The starting design is a 64-residue minibinder that lays one strand and one helix against its target, a pyruvate/ketoisovalerate oxidoreductase catalytic domain-containing protein from the TACK group. All structures and binding effects described here are computed, not measured.

Target sequence: MASREEGRFRVMASGRGGLGVIELGNFIAYYMMAEGKRASVVPVYGPQTRGGKVEVMVVGATGSVDNPIPTSFDALIAVDSPALESLGRVVEGGFIIYNEPLVKAARNGRVREFSAEGTRIAEELGAGKLREPRVLTSAALFGAFLAALGGDAYVENPVRAALAGRPPEIVELNVEAARRGYRSLKGPL

Starting design: MIVRIELEKVNGKLRLTVTLIDDDDDDDDGKIVAQLTYEFPDDGLEKFNELLRKAQDEVYDYLQ

Co-folded model of the target and the binder:
């Protein structure tokens, strides 16, 4: 049975290649470190790497508790349709963010459900500027994730930290994507 | 095989720990096969990020 532990927060982000799922995990990990937590990141790849399932599990903890890979989560970010296989793994009191319209919200009412148009934001910002604009989906959904948490932390700080060393124009596109994602959150649905 | 990557800030240093866990379902809860820890000074964030991404890229390549 999954139970509350000292400062523990478990997040799953799940989707397909090309949408920045692993980078989304990095943004969440930097957010957790900024909160004074140790962040554990576990990437999981499906049997088919081309267009296949890509997931990342991120766990933040403040204590010395060493946990194995979680089987349930406090939050699920459904980046693309493979994430729908994991809806039942979100604990009571947790929440789900759907990357609409790529992922249609299940709306089964079991947990809090939200949506954000993360990929639309990514395409609008990256068009004409990036070869693969959809990679900005990660930053947009990270912003939405922070909005769903209800915190007052600036969305920019974890993004800038995770992208330190990248070209300034790339950093600023991700920061703007995160800001728009934060403002775009809809819900509870 | 599971790869766990841990990030933390400890005593003003950035710490990255990469752990390989054998998760054979026959009779184990998972055994640590290898674990490597890297530390960078607080102003080494760019190099920390380079190592993090390299570790993630190598995990992807290894698991194909």
């Amino acid at each position: 049975m999954a139970s509350r532990e000292e400062g523990r927060f478990r997040v799953m982000a799940s989707g397909r290649g090309g949408l920045g799922v692993i980078e989304l995990g990095n943004f969440i990990a930097y957010y957790m470190m900024a909160e004074g937590k140790r962040a554990s990141v576990v990437p999981v790849y499906g049997p088919q790497t081309r267009g296949g399932k890509v997931e990342v599990m991120v766990v933040g903890a403040t204590g010395s508790v060493d946990n194995p890979i979680p089987t349930s989560f406090d939050a699920l970010i459904a980046v693309d349709s493979p994430a729908l296989e994991s809806l039942g793994r979100v604990v009571e009191g947790g929440f789900i963010i759907y990357n609409e319209p790529l992922v249609k919200a299940a709306r089964n009412g079991r947990v809090r459900e939200f949506s954000a148009e993360g990929t639309r934001i990514a395409e609008e910002l990256g068009a004409g500027k990036l070869r693969e604009p959809r990679v900005l989906t990660s930053a947009a959904l990270f912003g939405a994730f922070l909005a769903a948490l209800g915190g007052d932390a600036y969305v920019e700080n974890p993004v800038r930290a995770a992208l330190a060393g990248r070209p300034p124009e790339i950093v600023e596109l991700n920061v703007e994507a995160a800001r728009r994602g934060y403002r775009s959150l809809k819900g509870p649905l | 095989m599971i790869v766990r990557i841990e990030l933390e800030k400890v005593n003003g240093k950035l710490r990255l720990t990469v752990t390989l866990i054998d998760d054979d379902d026959d009779d184990d809860d998972g055994k640590i096969v290898a674990q490597l820890t890297y530390e960078f000074p607080d102003d080494g964030l760019e190099k920390f990020n380079e190592l993090l991404r390299k570790a993630q890229d190598e995990v992807y390549d290894y698991l194909q």

The binder's first strand pairs with the target's strand through backbone hydrogen bonds at Ala39 and Val41. Its helix runs from the target's Ala161–Gly165 stretch, past Tyr30 and Asn26, to Tyr45. Each step makes one mutation in the working design, the best-ranked sequence so far.

## Leu45 to methionine

What does methionine do in place of the binder's Leu45, which rests against the target's Tyr30, Ala161 and Ala164? The ranking hardly moves, and leucine stays. Methionine reaches the same residues, so its flexibility seems to add little.

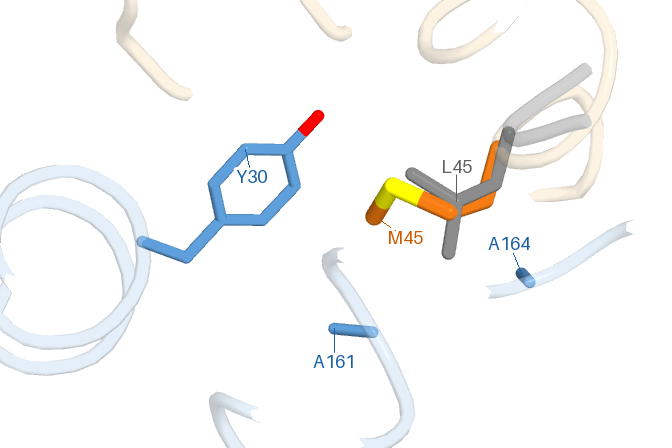
Methionine at binder position 45 near Tyr30, Ala161 and Ala164, with the old side chain gray, the new one orange and target residues blue. Dashes in these pictures mark polar contacts in a single prediction; only those that persist from model to model count as bonds in the text.

## Arg4 to glutamine

The binder's Arg4 lies across the target's Ser40 and Val42, so how does glutamine fare there? It ranks better and joins the working design. Gln4 hydrogen-bonds to Ser40 and touches Val42 and Pro68. A shorter, neutral side chain probably suits this uncharged patch.

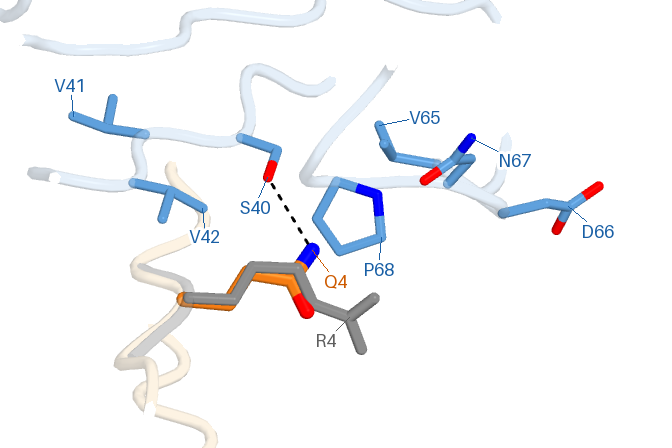
Glutamine in place of Arg4, beside the target's Ser40, Val42 and Pro68.

## Asn49 to leucine

What about leucine in place of the binder's Asn49, which hydrogen-bonds to the target's Tyr30 and the backbone of Ala161, Ala162 and Ala164? The mutation is predicted to be highly damaging and is dropped. No reliable binding arrangement emerges. Leucine's side chain cannot form hydrogen bonds, which likely leaves these polar groups without a partner.

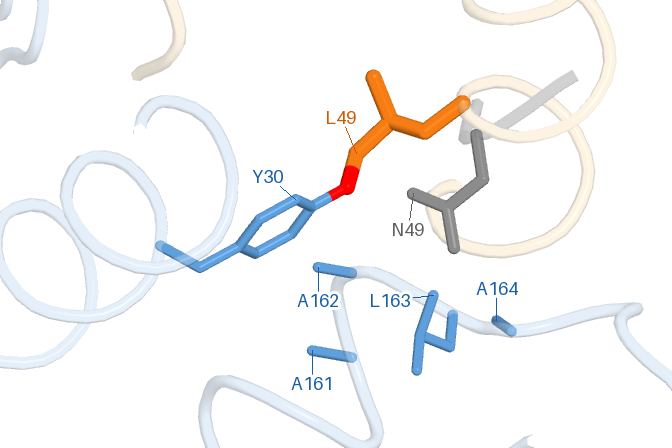
Leucine in place of Asn49, with the target's Tyr30 and Ala161 through Ala164.

## Gln4 to tryptophan

How does tryptophan compare with the binder's Gln4, now in contact with the target's Ser40, Val42 and Pro68? It ranks worse, so glutamine remains. Tryptophan keeps those contacts, including the hydrogen bond, and adds Val65. The contacts do not explain the loss, though the bulky ring may fit awkwardly.

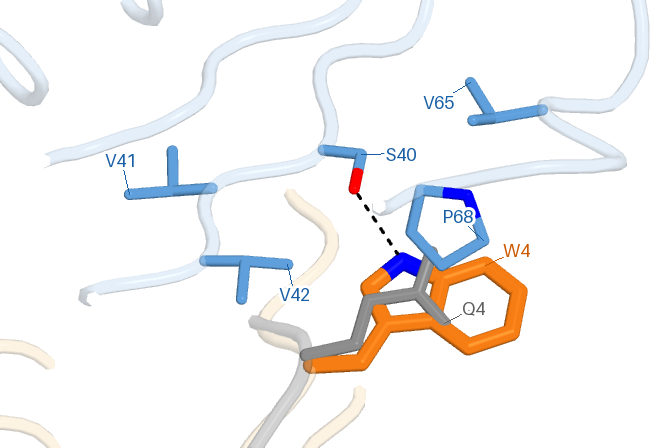
Tryptophan in place of Gln4, near the target's Ser40, Val42, Val65 and Pro68.

## Tyr60 to phenylalanine

The binder's Tyr60 leans on the target's Tyr45; what happens with phenylalanine instead? The change is predicted to be harmless but brings no gain, and tyrosine is kept. The ring still meets Tyr45, suggesting that the hydroxyl matters little.

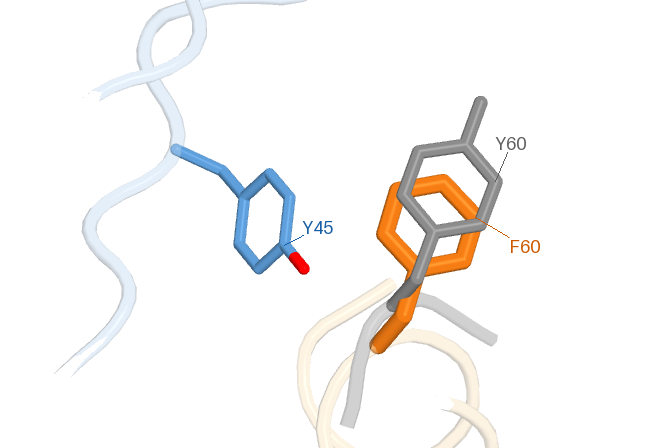
Phenylalanine in place of Tyr60, next to the target's Tyr45.

## Ile5 to leucine

What comes of leucine in place of the binder's Ile5, whose backbone hydrogen-bonds to the target's Val41? The two rank about equally, and Ile5 stays. The bond persists, presumably because either residue offers the same main chain.

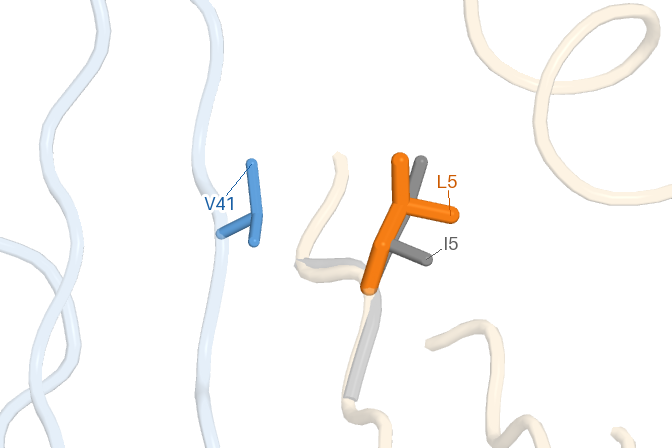
Leucine in place of Ile5, alongside the target's Val41.

## Ile2 to phenylalanine

Near the start of its strand, the binder's Ile2 touches the target's Ile69. How does phenylalanine do here? The predicted effect is positive, and Phe2 is carried forward. Its ring spans Val42, Pro68 and Ile69, probably covering more of this hydrophobic patch than isoleucine can. Elsewhere, the binder's Leu52 comes into contact with the target's Tyr30.

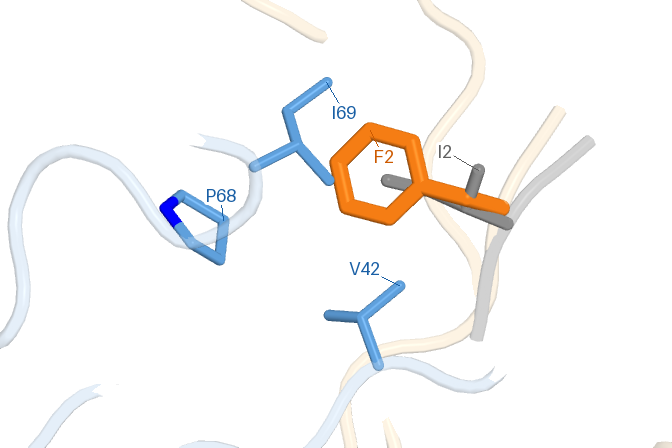
Phenylalanine in place of Ile2, with the target's Val42, Pro68 and Ile69.

## Glu8 to glutamine

The binder's Glu8 lies along the target's Arg38 and forms a salt bridge with it. What does glutamine change? It is predicted to be tolerated, with no advantage, so glutamate is retained. Glutamine loses the salt bridge but still rests on Arg38, which suggests the charge is dispensable.

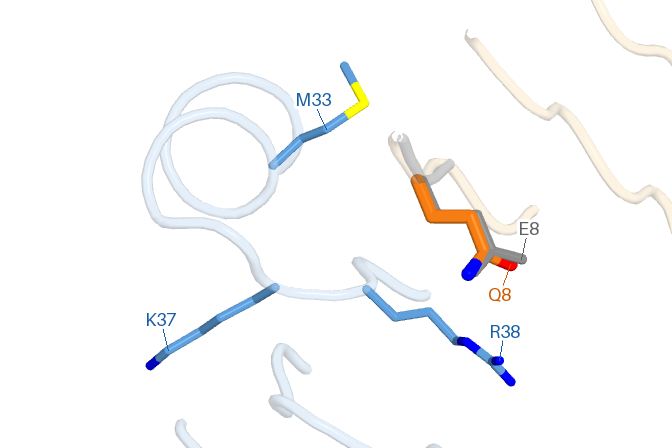
Glutamine in place of Glu8, near the target's Met33, Lys37 and Arg38.

## Leu7 to phenylalanine

How about phenylalanine in place of the binder's Leu7, which touches the target's Tyr30 and pairs with Ala39 through its backbone? The ranking is essentially unchanged, and leucine stays. The ring keeps both interactions and also reaches Ala29 and Val41. There appears to be room for it, but the added contact brings no predicted benefit.

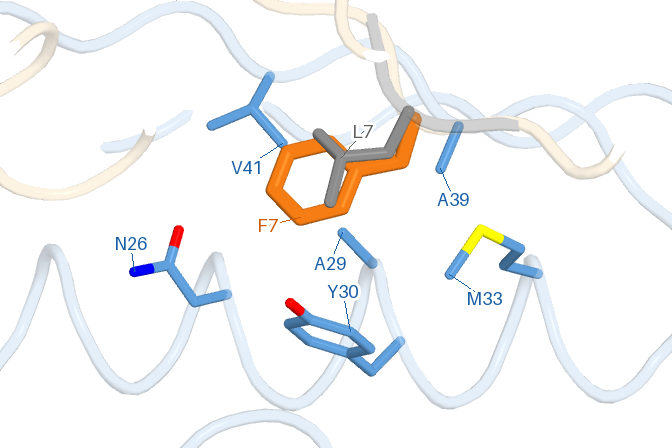
Phenylalanine in place of Leu7, among the target's Ala29, Tyr30, Ala39 and Val41.

## Leu52 to glutamine

With the binder's Leu52 sitting against the target's Tyr30, what would glutamine do? Its predicted effect is neutral, and it is not adopted. Gln52 gives up the Tyr30 contact and hydrogen-bonds to Asn26, plausibly an even trade.

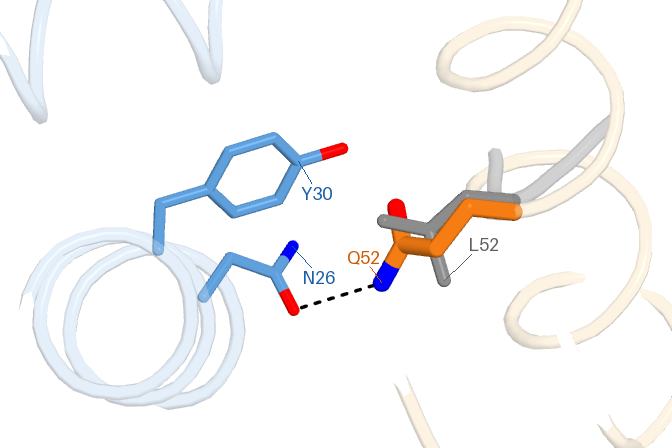
Glutamine in place of Leu52, by the target's Asn26 and Tyr30.

## Asn49 to threonine

The binder's Asn49 still hydrogen-bonds to the target's Tyr30 and the backbone of Ala161, Ala162 and Ala164, and now also nestles against Ala162. How does threonine compare? It is predicted to stabilize the complex and enters the working design.

Thr49 keeps the bonds to Tyr30 and Ala161 and the packing against Ala162. Nearby, the binder's Leu7 and Phe48 gain contact with the target's Ala29 and Met33, respectively. A compact side chain that can still hydrogen-bond, as leucine cannot, may let the surfaces settle together.

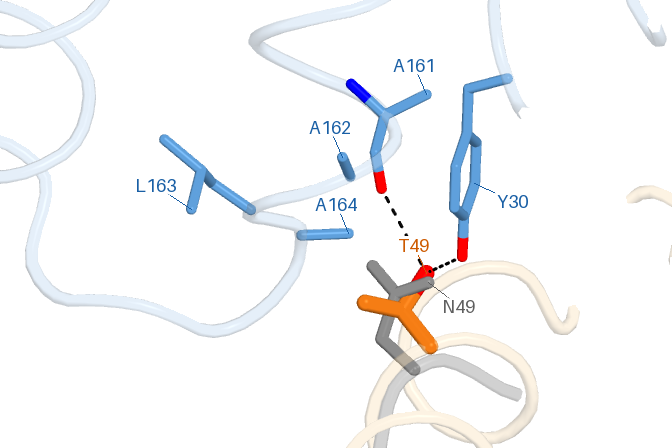
Threonine in place of Asn49, with the target's Tyr30 and Ala161 through Ala164.

## Glu8 to isoleucine

What follows from isoleucine in place of the binder's Glu8, the salt-bridge partner of the target's Arg38? The design ranks far worse, and glutamate stays. The complex can no longer be modelled with confidence. Since glutamine is tolerated, the likely problem is lost polarity more than lost charge.

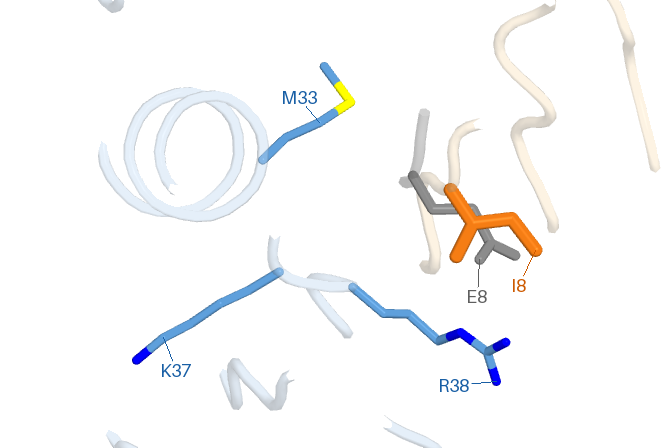
Isoleucine in place of Glu8, overlaid on the working design's pose near the target's Met33, Lys37 and Arg38.

## Leu45 to isoleucine

The binder's Leu45 now touches the target's Ala161 and Ala164, so where does isoleucine land? It ranks about level with leucine, which is kept. The same contacts remain, and together with methionine this suggests that the site accepts hydrophobic side chains of several shapes.

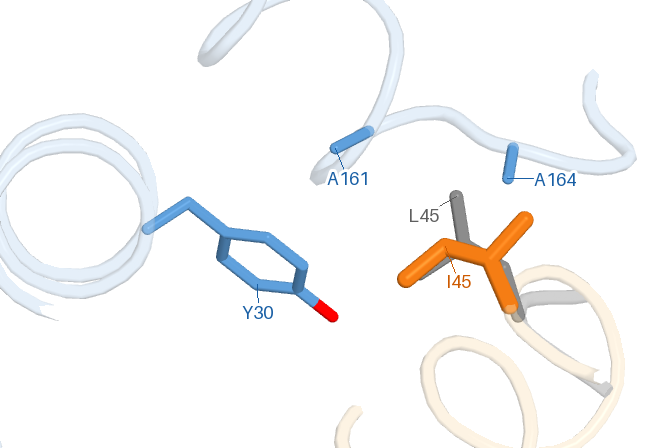
Isoleucine in place of Leu45, near the target's Tyr30, Ala161 and Ala164.

## Leu52 to serine

What if serine replaces the binder's Leu52 against the target's Tyr30? The mutation is predicted to be harmful and is set aside. Serine only grazes Tyr30, and the binder's Leu7, Leu14 and Leu63 lose contact with the target's Ala29, Met33 and Tyr45, respectively. Serine is probably too short either to pack like leucine or to reach Asn26 like glutamine.

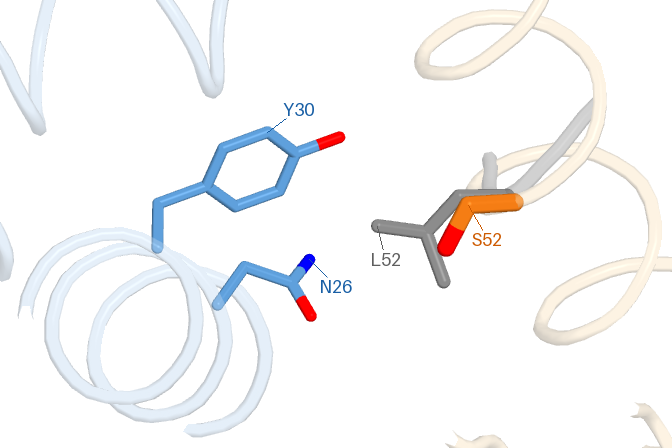
Serine in place of Leu52, by the target's Asn26 and Tyr30.

## Glu8 to leucine

How does leucine fare in place of the binder's Glu8, still paired with the target's Arg38? The predicted effect is strongly negative, and glutamate remains. As with isoleucine, no trustworthy pose is found. The two differ in branching, so their shared hydrophobicity beside the target's charged Lys37 and Arg38 is the likelier cause.

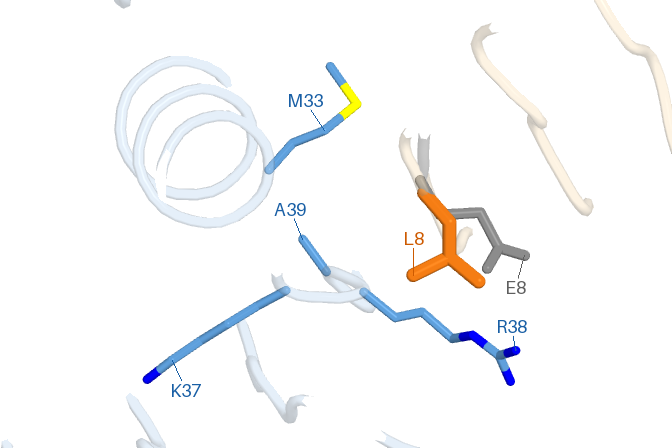
Leucine in place of Glu8, overlaid on the working design's pose near the target's Lys37, Arg38 and Ala39.

## What this target wants

The best design overall carries Phe2, Gln4 and Thr49. It ranks far better than the start, and its interface is predicted with confidence.

Final design: MFVQIELEKVNGKLRLTVTLIDDDDDDDDGKIVAQLTYEFPDDGLEKFTELLRKAQDEVYDYLQ

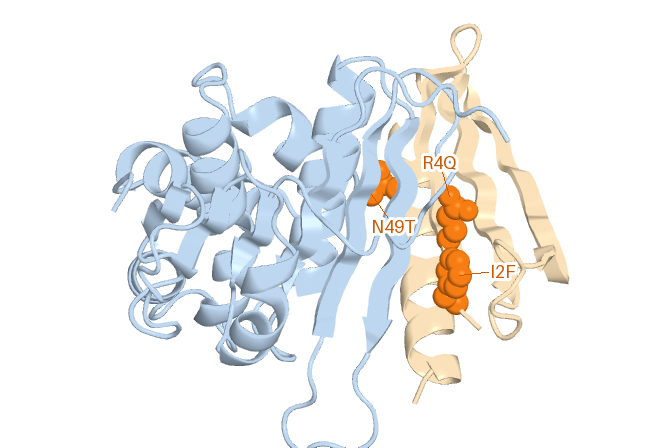
The final complex, with the target pale blue, the binder pale orange and the side chains that differ from the start as orange spheres.

Along the binder's strand, the predictions favor an aromatic ring at position 2 to cover the target's Val42, Pro68 and Ile69, and glutamine at position 4 to bond with Ser40. Binder positions 5 and 7 supply the backbone pairing with the target's Val41 and Ala39, and tolerate the hydrophobic swaps tried. Position 8 does best with a polar side chain, charged or not, beside the target's Arg38.

On the binder's helix, they favor a small hydrogen-bonding residue at position 49, with threonine linking the target's Tyr30 and Ala161. Position 52 needs enough length to reach the target's Tyr30 or Asn26. Position 45 accepts leucine, isoleucine or methionine against the target's Ala161 and Ala164, and position 60 takes tyrosine or phenylalanine against its Tyr45.

Above all, the predictions argue against aliphatic side chains at binder position 8 and leucine at 49, followed by tryptophan at 4 and serine at 52.